A glutamate on a strand of the target, a T9SS type A sorting domain-containing protein from Calditrichota, is the hub of this site: the starting nanobody pairs with its charge, packs against it and hydrogen-bonds to its backbone. All structures and binding effects here are predicted rather than measured.

Target: MTGVGWAAQNQIFSAADHSLPALQQNQPNPFKYSTRIEYQLPGTNQVILKIYNILGQEIKTLVNEIQNEGIYTVEWDGTDWQGSEVAGGIYFCRLHTGDLVQTRRIILLK

Starting nanobody: QVQLQESGGGLVQPGGSLRLSCAASGTTLSEGSNGWYRQAPGKERELVASIFISGRTNYAESVEGRFTISRDNVKNTLYLQMNSLKPEDTAMYYCRDGRYNSWGQGTQVTVSS

Co-folded model of the target and the binder:
Amino acid sequence: MTGVGWAAQNQIFSAADHSLPALQQNQPNPFKYSTRIEYQLPGTNQVILKIYNILGQEIKTLVNEIQNEGIYTVEWDGTDWQGSEVAGGIYFCRLHTGDLVQTRRIILLK
Amino acid sequence: QVQLQESGGGLVQPGGSLRLSCAASGTTLSEGSNGWYRQAPGKERELVASIFISGRTNYAESVEGRFTISRDNVKNTLYLQMNSLKPEDTAMYYCRDGRYNSWGQGTQVTVSS
């Protein structure tokens, strides 16, 4: 009778590829009105997600909190920390979590 | 803690109108940019309309001329007036507060053919 103590395993999806945190390219890019930034966390960590201009000046912090393993999305509507619209051009989205820093280029059209 | 509560969705015939409301607490909507987004089944969430601190507004091309976003600073409430509704406007509609990047739970709009 035995078969197989593995039967329950058909319903368990435990081994997702969470070993590589990943900041995805924003979509749409270029964007005119709003853009979605997606990233993946392989475990619980502090997450800091910020927008910078081409001079390296911080424009806005989109995320600054502890987050569990998972996939996250965050919107940026082309505004700075004061809520004012920024100029069209090239920006950078930087994800800092644990020991990882990843950056993506964002293009805002006006 | 930011809370956004949408209301005003429902079932409407093509060509009809609805007004969505988003009551906010834990944030002051006039101190940030705000927006309405929508997501139809099987589709990506998309921006419908934005309003900035300055009062300037943006609209998705598909709704421009039919929808109007506005904000009542006394009631701390964001609105979306939706006129000339079409079946393709059927979606769950979400309010977003740009200062804290917070979302409501959504309100369903269904335009029946």

Numbering runs sequentially along each chain, without an antibody scheme. The glutamate, Glu75, meets the binder's framework and CDR3. Binder CDR1 and CDR3 reach target Asp77, while CDR2 lies against target loop residues Tyr33, Thr79, Gly83 and Glu85. Every replacement is made in the binder, on the best design so far.

Problem: What do Ser33→Tyr in CDR1 and Gly98→Ser in CDR3 do together?

Solution: Predicted affinity decreases sharply. Ser33 originally hydrogen-bonds to target Asp77, and the Gly98 backbone to target Lys60; the variant has no reliable pose. Added bulk may disturb either contact, but the effects cannot be separated.

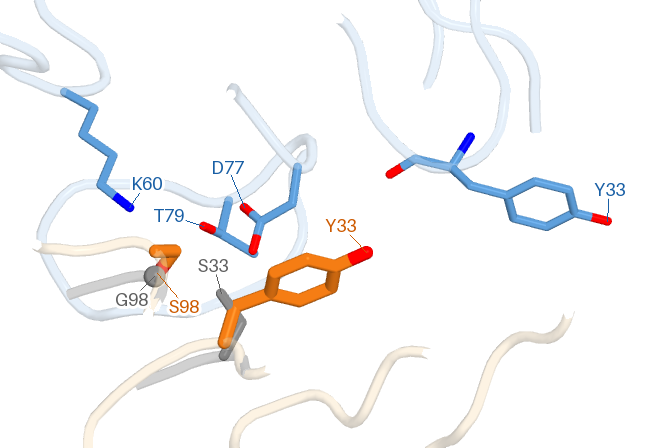
Ser33→Tyr and Gly98→Ser on the earlier pose near target Lys60 and Asp77, with old side chains gray, new ones orange and target residues blue. In every panel, a dashed line is a polar contact in that particular model; the description keeps to bonds found in a majority of the models.

Problem: How does Gly98→Ile fare alone?

Solution: It is predicted to bind far more weakly. Glycine offers its backbone to target Lys60, whereas the isoleucine design cannot be placed with confidence. A branched side chain may crowd this close approach.

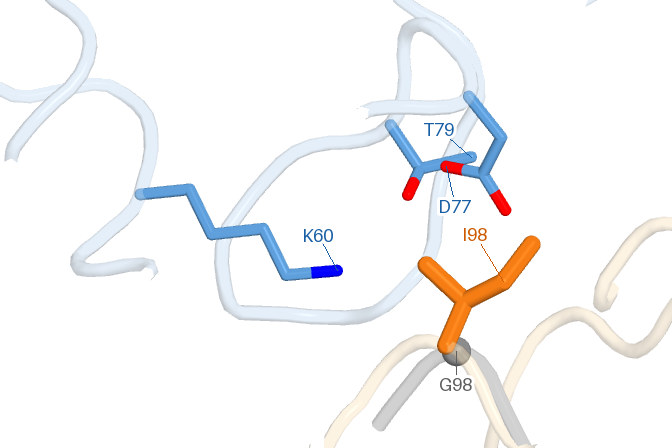
Gly98→Ile overlaid on the earlier pose, with target Lys60, Asp77 and Thr79.

Problem: What about Gly98→Asp?

Solution: The modelled interaction gets much weaker. Aspartate could in principle pair with target Lys60, glycine's backbone partner, but no dependable pose emerges. Target Asp77 may repel it, or the loop may need glycine's flexibility.

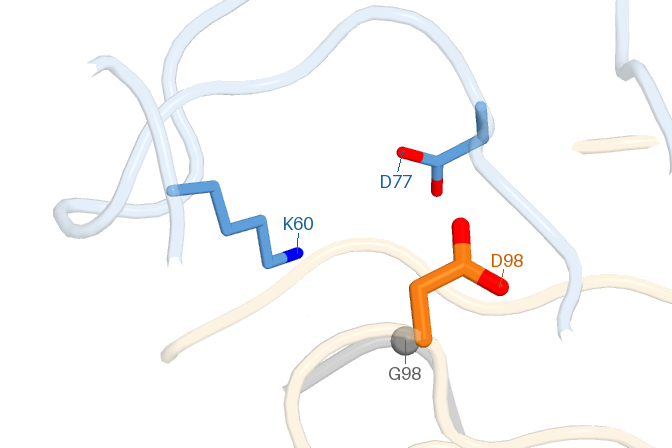
Gly98→Asp on the earlier pose, beside target Lys60 and Asp77.

Problem: What follows from Asn58→Glu in CDR2?

Solution: The predicted effect is strongly negative. Asparagine rests against target Tyr33, and with glutamate the binding mode is uncertain. Holding a charge against an aromatic ring may cost too much lost hydration.

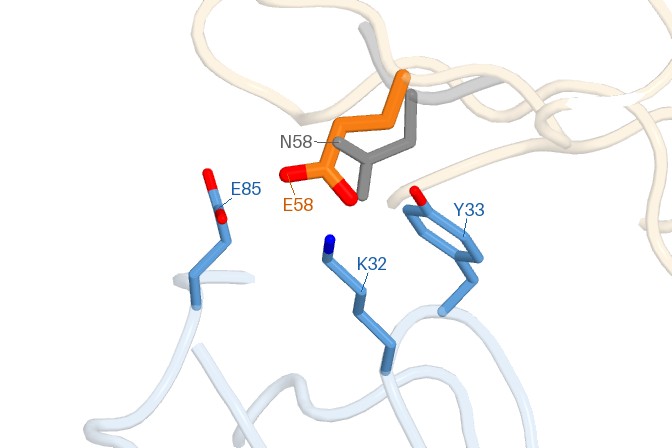
Asn58→Glu on the earlier pose, with target Lys32, Tyr33 and Glu85.

Problem: How does Ser33→Arg compare?

Solution: It is far inferior by the score. Serine hydrogen-bonds to target Asp77, and arginine, despite its complementary charge, yields no trustworthy complex. It may be too long for a partner already within serine's reach.

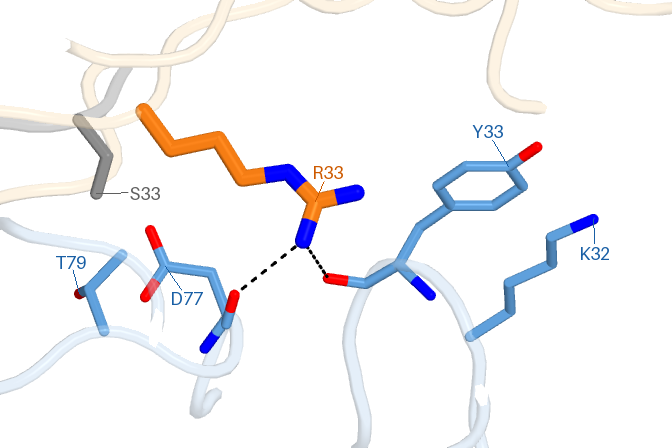
Ser33→Arg near target Asp77 and Thr79.

Problem: What does Asn101→Asp do in CDR3?

Solution: Predicted affinity decreases greatly. Asparagine hydrogen-bonds to the backbone of target Glu75; the variant's placement is unresolved. Aspartate has a similar shape but lacks the amide donor and brings negative charge toward a glutamate, either of which could explain the loss.

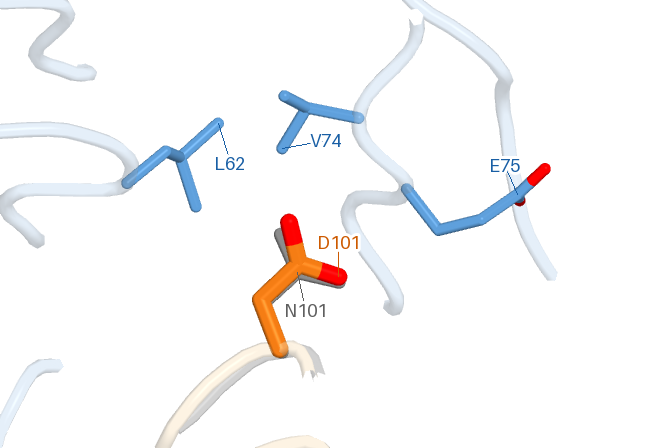
Asn101→Asp on the earlier pose, with target Leu62, Val74 and Glu75.

Problem: What is the effect of Phe52→Tyr in CDR2?

Solution: This design is predicted to bind more tightly, and Tyr52 is the first replacement carried forward. Both rings lie against target Thr79 and Glu85, so the contacts do not explain the gain. The hydroxyl may simply suit these polar surroundings.

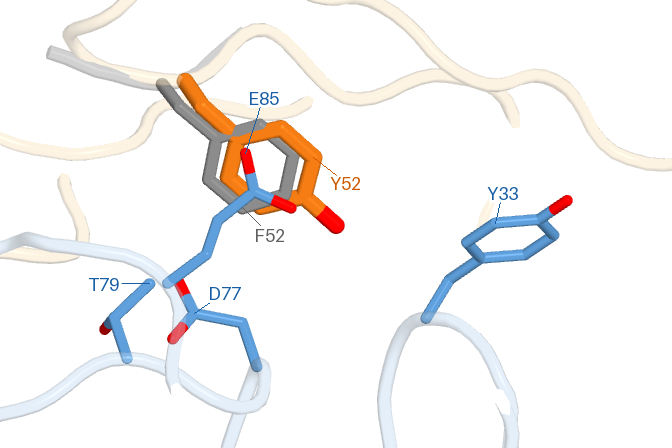
Phe52→Tyr beside target Thr79 and Glu85.

Problem: With Tyr52 in place, how does Gly98→Tyr fare?

Solution: The modelled interaction gets far weaker. Glycine's backbone bonds to target Lys60, while tyrosine leaves no convincing pose. Branched, acidic and aromatic replacements all lose here, suggesting a need for glycine's small size or backbone freedom.

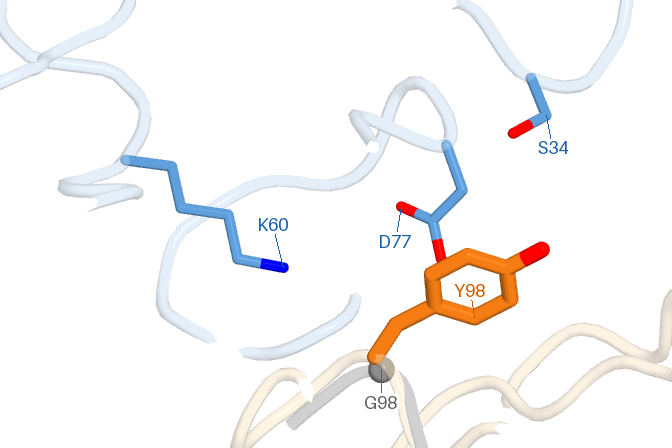
Gly98→Tyr on the earlier pose, with target Ser34, Lys60 and Asp77.

Problem: What happens when Tyr52→Phe accompanies Tyr100→Arg in CDR3?

Solution: The predicted effect is strongly negative. Beforehand, Tyr52 meets target Thr79 and Glu85, and Tyr100 has no persistent target contact; afterward, the pose is uncertain. The reversion surrenders an earlier gain, and Tyr100 may also support its own loop, though its role is not isolated.

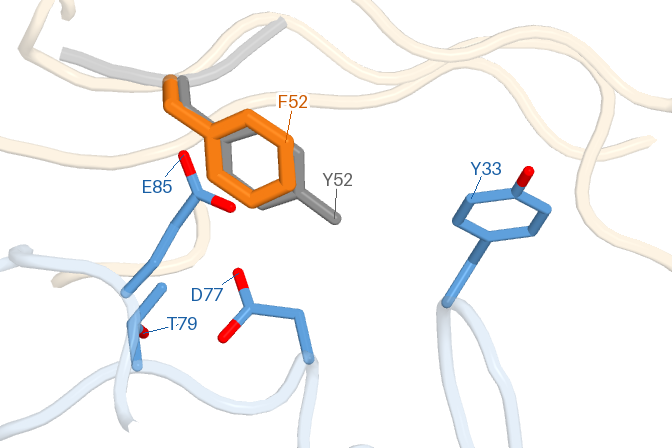
Tyr52→Phe with target Thr79 and Glu85.

Problem: How do Tyr52→Lys and Asn58→Ile perform together?

Solution: The pair is far inferior by the score. The original residues cover target Thr79, Glu85 and Tyr33, but the variant cannot be reliably positioned. Losing the ring may outweigh any attraction of lysine to Glu85, although isoleucine could also contribute.

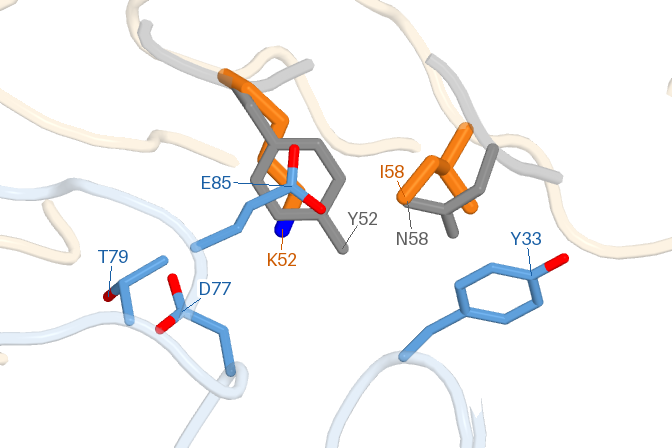
Tyr52→Lys and Asn58→Ile near target Tyr33, Thr79 and Glu85.

Problem: What does Arg96→Lys do in CDR3?

Solution: Predicted affinity decreases steeply. Arginine leans on target Glu75 and forms a salt bridge with target Asp77, whereas lysine gives no credible pose. Charge alone seems insufficient; arginine's reach and flat guanidinium group probably matter.

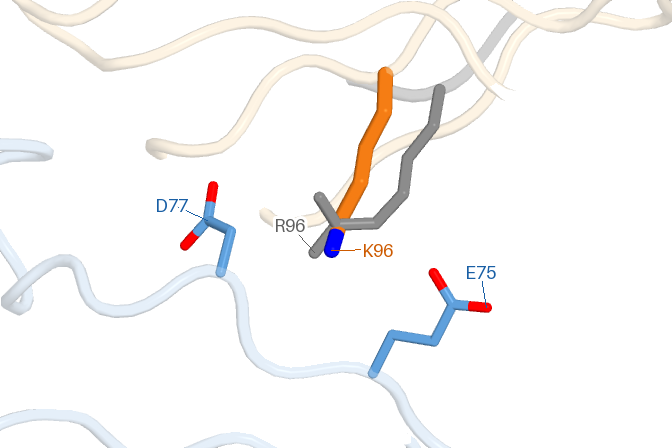
Arg96→Lys with target Glu75 and Asp77.

Problem: What comes of Ile53→Thr with Tyr59→Phe, both in CDR2?

Solution: Predicted affinity increases greatly, and both replacements are kept. Isoleucine only packs against target Gly83. Threonine retains that contact and hydrogen-bonds to the backbone of target Gln82 and Gly83, reaching Gly83 through its own backbone too. Residue 59 merely grazes target Tyr33 before and after.

The pose also shifts: binder Ser33 gains a hydrogen bond to target Thr79, and binder Arg56 no longer sits near the like charge of target Lys110. A small polar residue plausibly suits the exposed loop backbone, but neither replacement is tested alone.

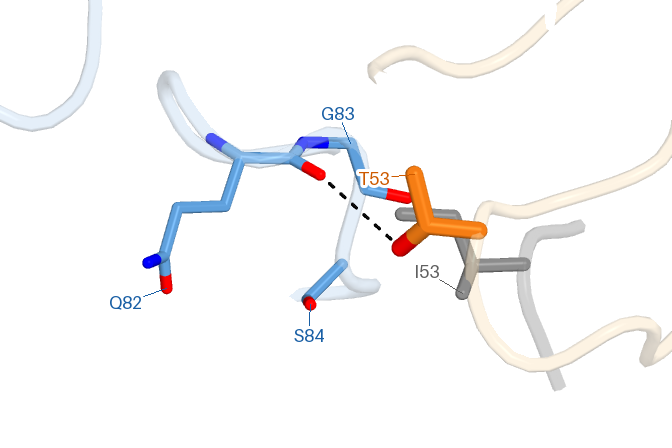
Ile53→Thr beside target Gln82, Gly83 and Ser84.

Problem: On this background, what do Ser33→His and Asn101→Ile do?

Solution: The design is predicted to bind much more weakly. Ser33 bonds to target Asp77 and Thr79, and Asn101 to the backbone of target Glu75; their replacements leave the pose in doubt. Histidine's bulk or isoleucine's lack of a polar group could be responsible.

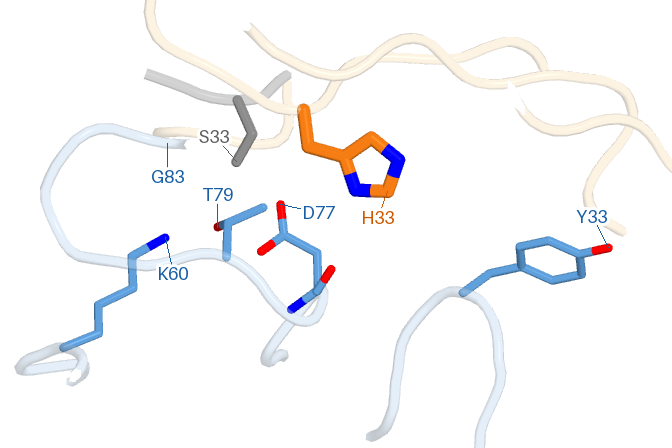
Ser33→His near target Asp77, Thr79 and Gly83.

Problem: How does Tyr52→Lys fare alongside Asn101→Arg?

Solution: The modelled interaction gets much weaker. The ring against target Thr79 and Glu85 and the amide at target Glu75 give way to long cations, and no reliable complex results. Nearby acids apparently do not ensure a fit, though the blame cannot be divided.

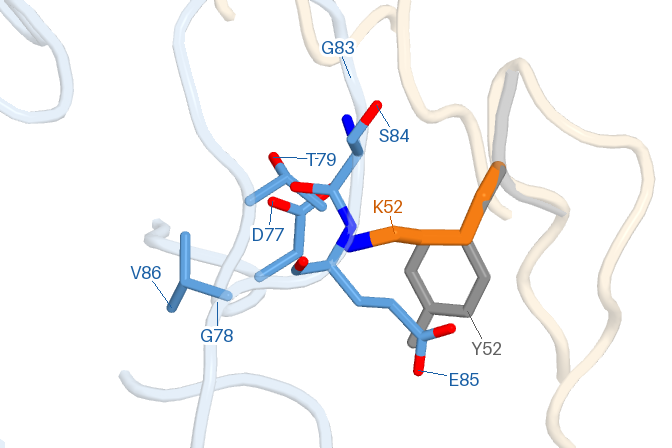
Tyr52→Lys on the earlier pose, near target Thr79 and Glu85.

Problem: What is the effect of Ser33→Gly?

Solution: The predicted effect is strongly negative. Serine bonds to target Asp77 and Thr79, while the glycine design has no assured placement. Smallness is apparently not enough, which points to a role for the hydroxyl.

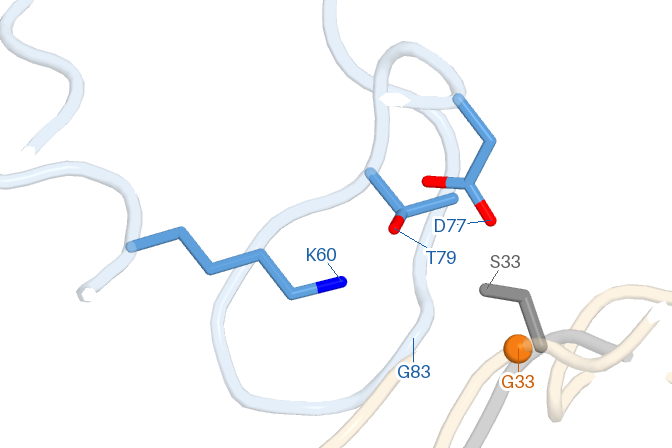
Ser33→Gly with target Asp77 and Thr79.

Problem: And Ser33→Tyr by itself?

Solution: It is far inferior by the score. Tyrosine packs against target Asp77 and Thr79 in place of serine's hydrogen bonds. Binder Glu44 gains packing with target Arg36, but binder Thr53 loses its bonds to the backbone of target Gln82 and Gly83. The ring probably disturbs the neighboring loop's fit.

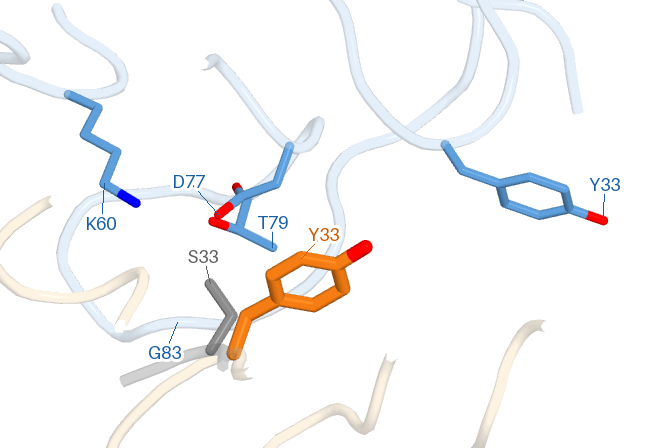
Ser33→Tyr among target Asp77, Thr79 and Gly83.

Problem: What does Asn58→Val do?

Solution: The modelled interaction gets stronger, and Val58 is kept. Like asparagine, valine rests on target Tyr33, and its compact nonpolar surface may suit the ring better. Elsewhere, target Arg36 gains packing from binder Glu44 and a hydrogen bond from the backbone of binder Arg45, which may also help.

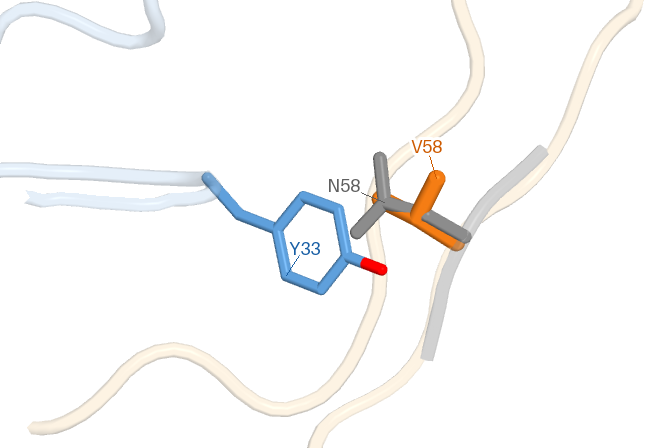
Asn58→Val beside target Tyr33.

The best design overall carries Phe52→Tyr, Ile53→Thr, Asn58→Val and Tyr59→Phe. Its interface is confidently modelled, and it is predicted to bind far more tightly than the start.

Final nanobody: QVQLQESGGGLVQPGGSLRLSCAASGTTLSEGSNGWYRQAPGKERELVASIYTSGRTVFAESVEGRFTISRDNVKNTLYLQMNSLKPEDTAMYYCRDGRYNSWGQGTQVTVSS

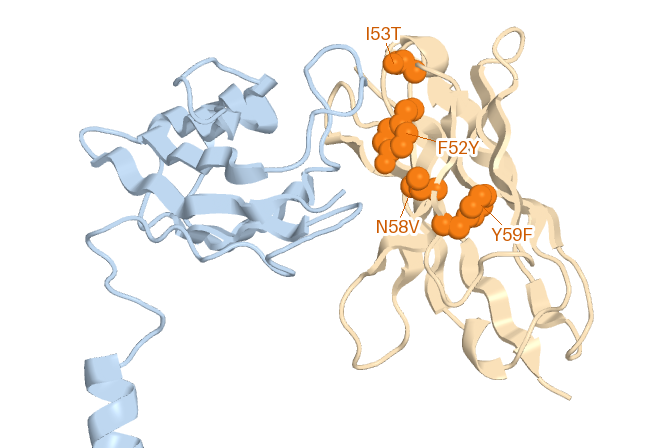
The final complex, with the target pale blue, the binder pale orange and the changed side chains as orange spheres.

The predictions favor a precise polar core in the binder: Ser33 bonding to target Asp77 and Thr79, Arg96 spanning target Glu75 and Asp77, and Gly98 presenting its backbone to target Lys60. They also favor keeping Asn101, although its hydrogen bond is not among the final contacts. Binder framework residues Tyr37, Glu44, Arg45, Leu47 and Trp103 cover target Tyr33, Ser34, Arg36 and Glu75, with alternatives untested.

In CDR2, where Arg56 pairs with target Glu85, the predictions prefer tyrosine at 52 against target Thr79 and Glu85, threonine at 53 (tested with Phe59) along the target's loop backbone, and compact, nonpolar valine at 58 on target Tyr33. They disfavor enlarging Gly98, enlarging or removing the Ser33 side chain, lysine at 96, acids at 58 or 101, and relying on complementary charge without a matching shape.